# Designing a nanobody against the antitoxin PezA

Target, bacterial antitoxin PezA: MNERLKQLRKELNMKQGDFATALSISQGHLSDIENNRKEVSDRVISICSLKFNVNEEWLRTGNGEMFNPMSEDEELDLYVGRISGGADEFKKNLIKTLCKLSEDEWDVLKKIISEMK

Starting nanobody, numbered sequentially rather than by an antibody scheme: QVQLQESGGGLVQAGDSLRLSCAASGRTDNIGAMGWFRQAPGKEREFVAGISRYLGTTHYADFVKGRFTISRDNVKNTVYLQMNSLKPEDTAVYYCAAAYFAPLFRREEGIAYWGQGTQVTVSS

The two are predicted to dock like this:
Amino acid sequence: MNERLKQLRKELNMKQGDFATALSISQGHLSDIENNRKEVSDRVISICSLKFNVNEEWLRTGNGEMFNPMSEDEELDLYVGRISGGADEFKKNLIKTLCKLSEDEWDVLKKIISEMK
Amino acid sequence: QVQLQESGGGLVQAGDSLRLSCAASGRTDNIGAMGWFRQAPGKEREFVAGISRYLGTTHYADFVKGRFTISRDNVKNTVYLQMNSLKPEDTAVYYCAAAYFAPLFRREEGIAYWGQGTQVTVSS
């Protein structure tokens, strides 16, 4: 369970301090959980479900998917948010560049990708 | 923390328009959606409209029926609710809201931060 909570934070691309704030615990408490020094409380699990759409059974047992079902647009927004909120300037600049491409430039990119093996 | 500051509420006549604004400040990096709820006297707080942070996907309550439009200014971290063809039934306190996770914005339990609310009164 503790390792899956850390995995969730990384999937959300959240810093330890920001995730702790969202869970209403101290960063030190979250650090203790992620280093297996403290247990994950039922309150923390409930907040994950209510605030982050986490599948509670996955968090408790590893069974099923990390998130409860979401629409394709919601899923895309999550992945874009993960990159945009992170510290990786290369990934951020890549997304900005892709969004600025013309339709002709997109057509060239599609051909290049389809020829990669 | 995140602070939400609403503006633009007031008293108008039926058929008029109003534009609500909500500016977000503080640690907004983890906000996945923003939008509006409302609470009429004697009723429960209800979802009005939401917009996702990155794709700008919009969702509206059924009672909106195309009369309201939500929009976002990413530079100002501000969301707007353009309310047209206002009816007396639209009289309520309008609350700005923010959620960490856009799919959860429609439920009050999924909201992480609330504004103080702005009164909208539509007289007949």
């Amino acid at each position: 369970m503790n390792e899956r909570l850390k995995q969730l934070r990384k999937e959300l691309n959240m810093k330890q301090g920001d995730f702790a704030t969202a869970l209403s615990i101290s960063q030190g408490h979250l650090s203790d959980i992620e280093n297996n020094r403290k247990e994950v409380s039922d309150r923390v699990i409930s907040i994950c479900s209510l605030k982050f759409n986490v599948n509670e059974e996955w968090l408790r047992t590893g069974n099923g998917e990390m998130f409860n079902p979401m629409s394709e647009d919601e899923e895309l927004d999550l992945y874009v948010g993960r990159i945009s909120g992170g510290a990786d300037e290369f990934k951020k600049n890549l997304i900005k560049t892709l969004c600025k491409l013309s339709e002709d430039e997109w057509d060239v990119l599609k051909k290049i990708i389809s020829e990669m093996k | 923390q995140v602070q939400l500051q609403e503006s633009g509420g007031g008293l108008v006549q039926a058929g008029d328009s109003l534009r609500l604004s909500c500016a977000a400040s503080g640690r907004t990096d983890n906000i996945g959606a923003m939008g509006w709820f409302r609470q009429a006297p004697g009723k429960e707080r209800e979802f009005v409209a939401g917009i996702s942070r990155y794709l700008g996907t919009t969702h509206y309550a059924d009672f909106v029926k195309g009369r309201f439009t939500i929009s976002r200014d990413n530079v100002k971290n501000t969301v707007y609710l353009q309310m047209n063809s206002l009816k007396p039934e639209d009289t309520a306190v309008y609350y700005c809201a923010a959620a960490y996770f856009a799919p959860l914005f429609r439920r009050e339990e999924g909201i992480a931060y609330w504004g103080q609310g702005t009164q909208v009164t539509v007289s007949s």

None of these binders was made or tested, so every structure and binding effect is a computed prediction.

## Candidate 1

When p.Thr57Leu and p.Phe101Ile were put into the binder, predicted affinity rose. In CDR2, Thr57 had made no stable contact, whereas leucine packed against target Asp73 and Glu74, whose carbon atoms offer some nonpolar surface. In CDR3, the smaller Ile101 kept target Phe52 and Asn53 but gave up Phe67, Met70 and Leu78. Binder Pro103 gained contact with target Met70, and binder Arg27 came near the like-charged target Lys15.

The new CDR2 packing may have outweighed the losses, although neither mutation was tried alone. This candidate became the template, the best design so far and the basis for further mutations.

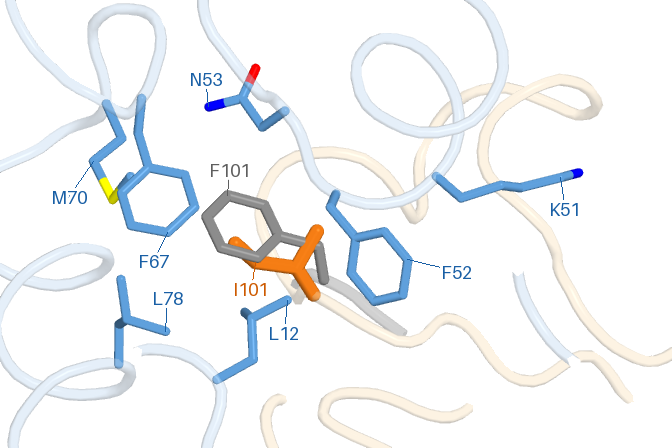
The p.Phe101Ile site, with the old side chain gray, the new one orange, and target residues including Phe52, Asn53 and Leu78 blue. The close-ups each come from a single predicted structure, whose polar contacts are dashed; the text follows the consensus of the predictions, so the two can differ.

## Candidate 2

Binding strength for the p.Asn30Thr, p.Ala102Tyr and p.Phe105Leu variant was modelled as higher than for the template. In CDR1, Thr30 kept contact with target Met14 and replaced the asparagine's hydrogen bond to target Asp18 with packing. In CDR3, Ala102 had only grazed target Asp77, while the larger tyrosine lay against target Glu74. Binder Arg106 also formed a salt bridge with that glutamate. Binder position 105 had no lasting contact with either side chain.

Fuller engagement of target Glu74 was a plausible source of the gain, but credit could not be divided. All three mutations entered the template.

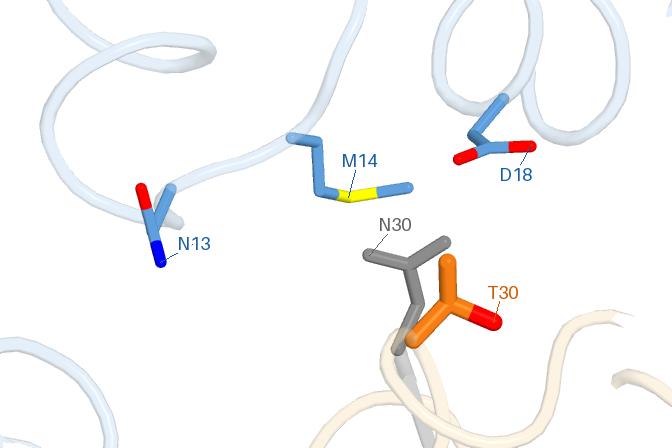
The p.Asn30Thr site with target Asn13, Met14 and Asp18.

## Candidate 3

The p.Arg27Lys variant was predicted to bind about as well as the template. Both side chains formed a salt bridge from CDR1 to target Asp18, suggesting that either long, positive residue could serve. The template kept arginine.

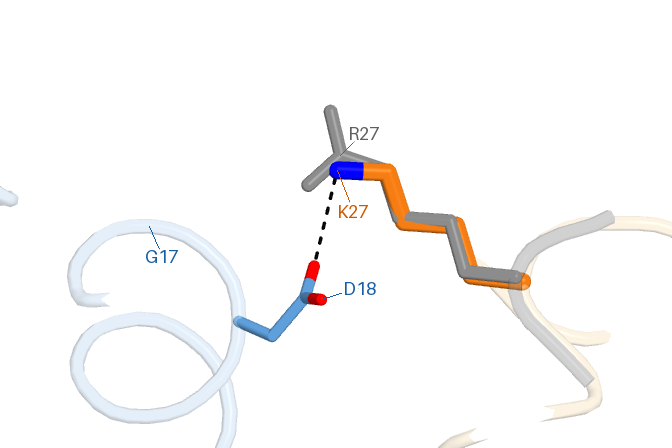
The p.Arg27Lys site with target Gly17 and Asp18.

## Candidate 4

With p.Arg53His, p.Leu55Gly and p.Leu57Tyr in CDR2, predicted affinity fell sharply. No reliable binding arrangement emerged. In the template, binder Arg53 brushed target Asp77, binder Leu55 packed on target Leu76 and Asp77 with a backbone hydrogen bond to the latter, and binder Leu57 covered target Asp73 and Glu74. Removing one leucine side chain and enlarging the other may have spoiled the fit along this helix. The mutations were discarded.

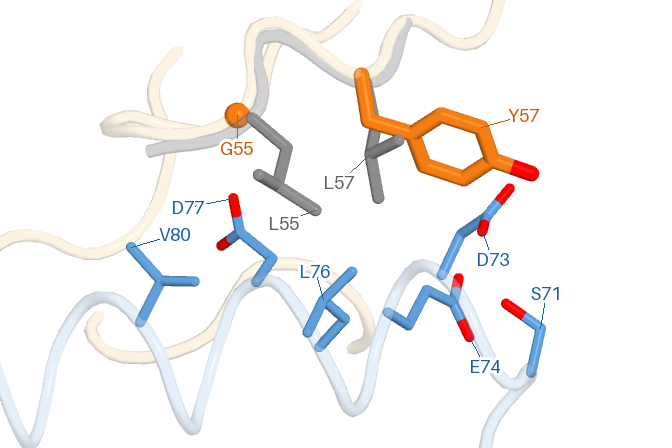
The p.Leu57Tyr and p.Leu55Gly variant laid onto the template's pose, with target Asp73, Glu74, Leu76 and Asp77.

## Candidate 5

Computed binding for the p.Pro103Tyr variant was far weaker than for the template. Proline had packed against target Glu74, but the variant could not be placed with confidence. Because proline is compact and restricts the backbone, tyrosine may have crowded the interface or loosened CDR3. Proline stayed.

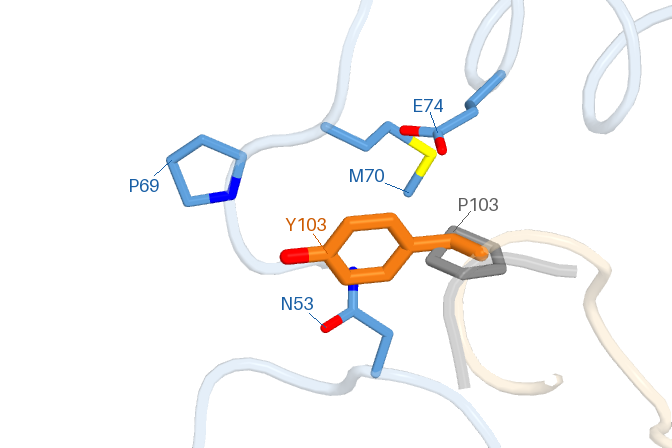
The p.Pro103Tyr site with target Asn53, Met70 and Glu74.

## Candidate 6

The p.Arg53Trp, p.Glu109Asp and p.Gly110Tyr variant was expected to bind much less avidly than the template. Binder Trp53, like arginine, only skimmed target Asp77. In CDR3, Glu109 had made a backbone hydrogen bond to target Lys51, whereas aspartate merely brushed Leu50 and Lys51. Binder Tyr110 packed on target Leu50, which glycine had hardly reached, but binder Ile101 lost target Leu78.

Replacing the flexible glycine might have shifted the loop, though these modest contact changes did not fully explain so large a drop. The template was unchanged.

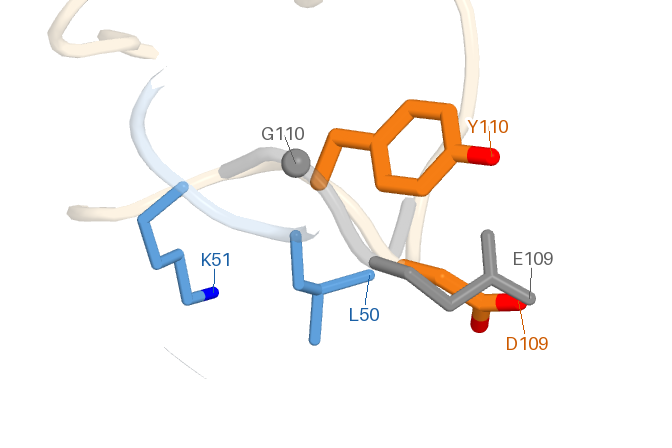
The p.Glu109Asp and p.Gly110Tyr sites with target Leu50 and Lys51.

## Candidate 7

When p.Tyr100Val, p.Leu104Trp and p.Ile111Gln were introduced into CDR3, predicted affinity dropped steeply. The variant had no dependable pose. Binder Tyr100 had spanned target Met14, Ala22, Lys51 and Phe52, and binder Leu104 had packed on target Lys51, Phe52 and Asn53. Binder Ile111 had made a backbone hydrogen bond to the same lysine. Valine may have been too short or tryptophan too bulky for this shared patch. None was kept.

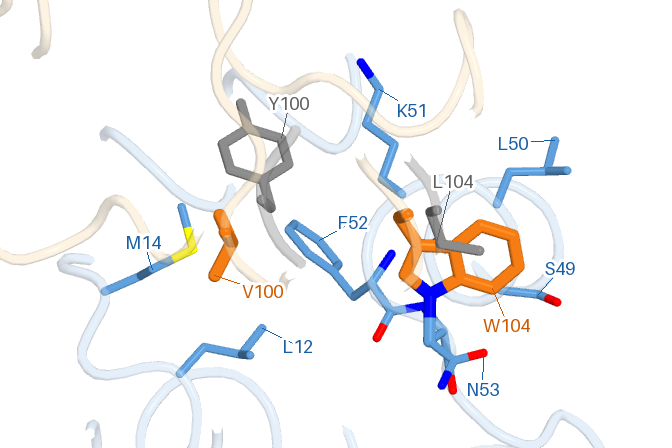
The p.Leu104Trp and p.Tyr100Val sites with target Met14, Lys51, Phe52 and Asn53.

## Candidate 8

Modelled binding for the p.Gly32Tyr and p.Tyr54Arg variant was much weaker than for the template. Its position on the target was uncertain. Gly32 in CDR1 had lightly touched target Asp77, while Tyr54 in CDR2 had packed on target Asp77, Val80 and Gly81 and made a backbone hydrogen bond to Asp77. A helical glycine leaves room for a flat ring, which flexible, charged arginine may have replaced poorly. Added bulk at binder position 32 could also have interfered. Both were dropped.

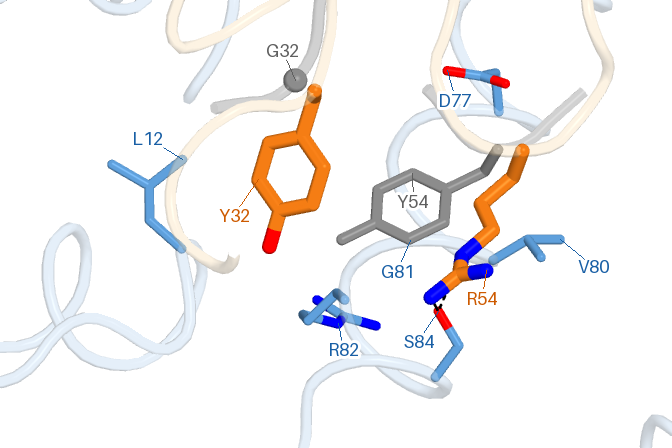
The p.Tyr54Arg and p.Gly32Tyr sites with target Asp77, Val80 and Gly81.

## Candidate 9

The p.Ile101Phe, p.Tyr102Ala and p.Leu104Gly variant was predicted to bind less avidly than the template. Binder Phe101 kept target Phe52 and Asn53 but exchanged Leu78 for Lys51. Binder Ala102 lost the packing on target Glu74, and binder Gly104 only grazed target Leu50 instead of covering Lys51 through Asn53.

Elsewhere, binder Thr30 left target Met14, and binder Glu109 and Ile111 lost their backbone hydrogen bonds to target Lys51, although Glu109 gained packing on target Leu50. Trimming two contacting side chains probably contributed to the decline. The template stood.

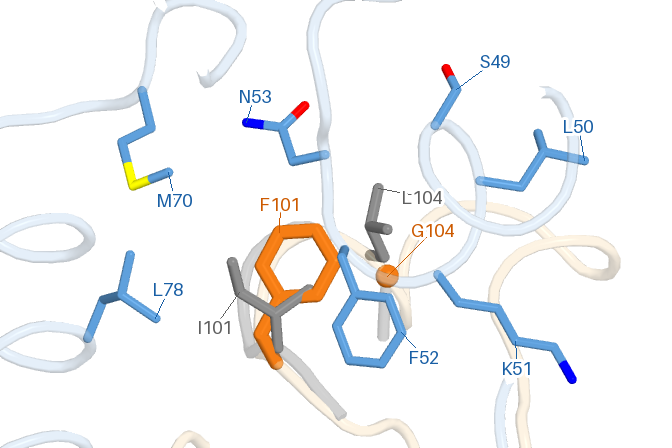
The p.Ile101Phe and p.Leu104Gly sites with target Leu50, Lys51, Phe52, Asn53 and Leu78.

## Candidate 10

With p.Leu55Ile in the binder, predicted affinity held. Isoleucine preserved the packing on target Leu76 and Asp77 and the backbone hydrogen bond to Asp77, and also reached Val80. Either aliphatic isomer apparently suited this partly hydrophobic surface, and the extra contact brought no clear benefit. Leucine was retained.

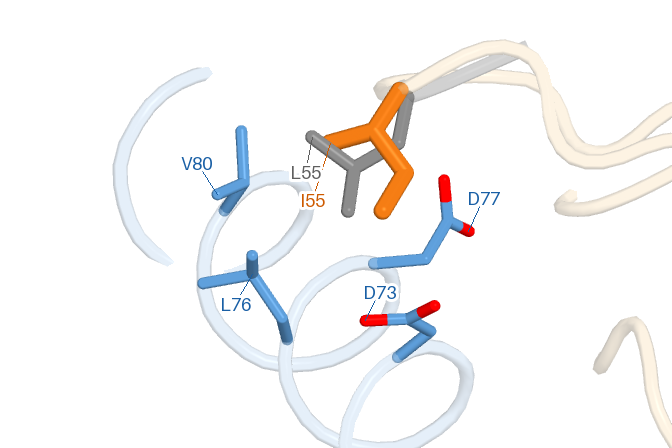
The p.Leu55Ile site with target Leu76, Asp77 and Val80.

## Candidate 11

Binding strength for the p.Leu55Arg and p.Tyr100Leu variant was computed to be far below that of the template. No convincing complex formed in the model. Arginine introduced charge where binder Leu55 had met target Leu76, and leucine removed the binder ring that had lain against target Phe52 and its neighbors. Either could have been responsible, and neither was adopted.

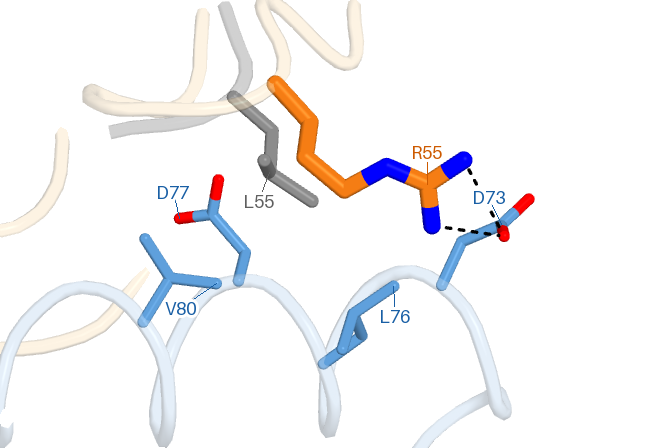
The p.Leu55Arg site with target Asp73, Leu76, Asp77 and Val80.

## Candidate 12

The p.Tyr100Leu variant was likewise expected to bind far less avidly than the template. It too lacked a reliable pose, so this mutation alone could account for the previous result, leaving the effect of p.Leu55Arg unknown. Hydrophobicity was apparently insufficient: covering target Met14, Ala22, Lys51 and Phe52 may have required tyrosine's broad ring. Tyrosine stayed.

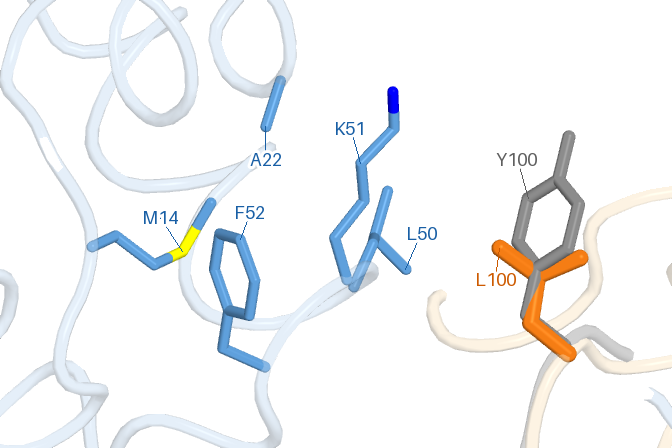
The p.Tyr100Leu site with target Met14, Ala22, Lys51 and Phe52.

## Candidate 13

When p.Tyr100Ile, p.Leu104Lys and p.Ile111Leu were combined, predicted affinity fell a long way. The binder again could not be placed reliably. Position 100 had lost its ring, and binder Lys104 brought positive charge to a site that had packed on target Lys51. The hydrogen bond from binder position 111 had used the backbone, which leucine could in principle preserve. The ring's loss may have sufficed, and the template was retained.

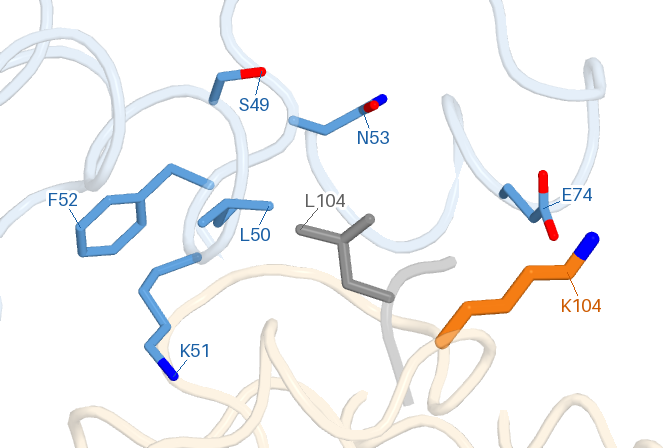
The variant carrying p.Leu104Lys laid onto the template's pose, with target Lys51, Phe52 and Asn53.

## Candidate 14

Binding strength for the p.Leu104Pro variant was predicted to exceed that of the template. Proline packed on the same target residues as leucine: Lys51, Phe52 and Asn53. Binder Glu109 gained packing on target Leu50, while it and binder Ile111 lost their backbone hydrogen bonds to target Lys51, which were evidently dispensable here.

The contacts did not readily explain the gain. Following binder Pro103, a second proline may have stiffened CDR3 in a suitable shape while preserving the packing that glycine had lost. This candidate became the template.

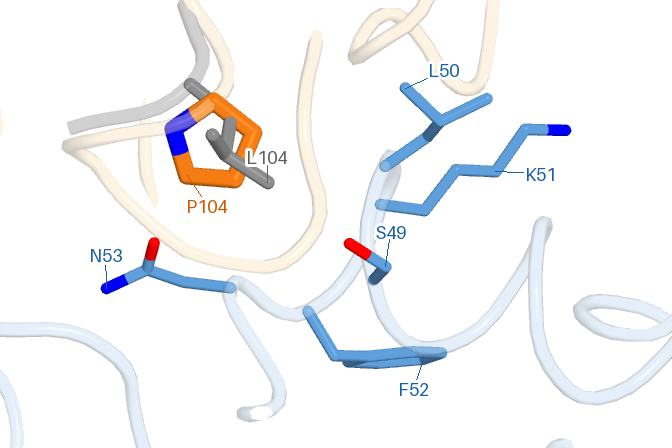
The p.Leu104Pro site with target Leu50, Lys51, Phe52 and Asn53.

## Candidate 15

The p.Leu55Asn, p.Tyr100Gln and p.Tyr113Leu variant was modelled as binding much less avidly than the template. Its pose was unresolved. Polar amides replaced the binder side chains that had packed on target Leu76 and Asp77 (Leu55) and on target Ala22, Lys51 and Phe52 (Tyr100). Binder Tyr113 had only brushed target Thr21, making lost packing at the other two sites the likelier cause. The mutations were not kept.

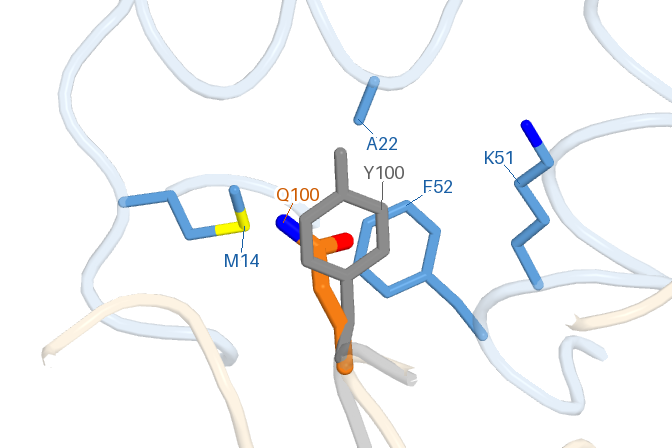
The variant carrying p.Tyr100Gln laid onto the template's pose, with target Met14, Ala22, Lys51 and Phe52.

## Candidate 16

With p.Tyr54Leu and p.Ile111Asp in the binder, predicted affinity dropped heavily. No trustworthy arrangement was found. Binder Tyr54 had covered target Asp77, Val80, Gly81 and Ser84, whereas binder Ile111 now had only marginal contact with target Lys51. Loss of the ring was a plausible cause, as in candidate 8, but the new charge could also have disturbed CDR3. The template remained.

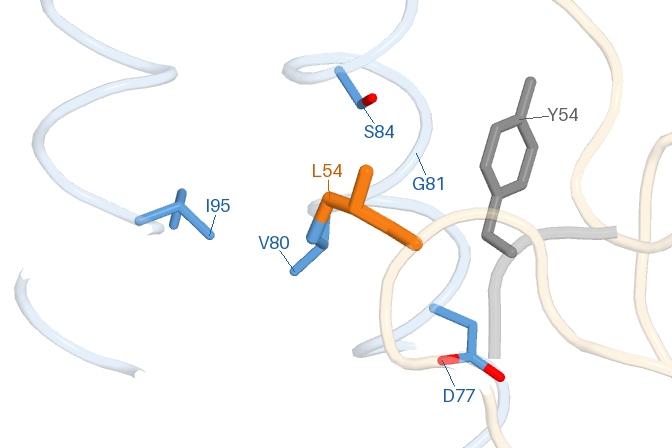
The p.Tyr54Leu site with target Asp77, Val80, Gly81 and Ser84.

## The resulting design

Candidate 14 was the best overall, carrying p.Asn30Thr, p.Thr57Leu, p.Phe101Ile, p.Ala102Tyr, p.Leu104Pro and p.Phe105Leu. It was predicted to bind far better than the starting nanobody, with moderate confidence in the modelled interface.

Final sequence: QVQLQESGGGLVQAGDSLRLSCAASGRTDTIGAMGWFRQAPGKEREFVAGISRYLGLTHYADFVKGRFTISRDNVKNTVYLQMNSLKPEDTAVYYCAAAYIYPPLRREEGIAYWGQGTQVTVSS

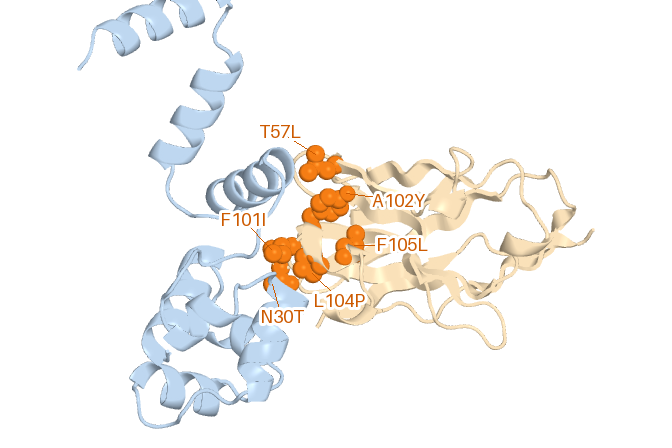
The final complex, with the target pale blue, the binder pale orange, and side chains that differ from the start as orange spheres.

## What the predictions favored

Around target Lys51 and Phe52, the predictions favored tyrosine at binder position 100 and compact, nonpolar residues nearby: prolines at 103 and 104 and, less certainly, isoleucine at 101.

Along the target helix from Asp73 to Ser84, they favored tyrosine at binder position 54, leucine or isoleucine at 55, and leucine at 57. Binder Ser52 hydrogen-bonded to target Asp77, while binder Tyr102 and Arg106 engaged target Glu74 through packing and charge. Of these positions, only 55 was varied alone. Opposite target Asp18, either arginine or lysine served at binder position 27.

The clearest mutations to avoid were p.Tyr100Leu and p.Pro103Tyr, each of which greatly weakened predicted binding by itself. Every other replacement of binder Tyr100 or Tyr54 also fared badly, as did glycine or polar residues at 55 and glycine, lysine or tryptophan at 104, though always alongside other mutations.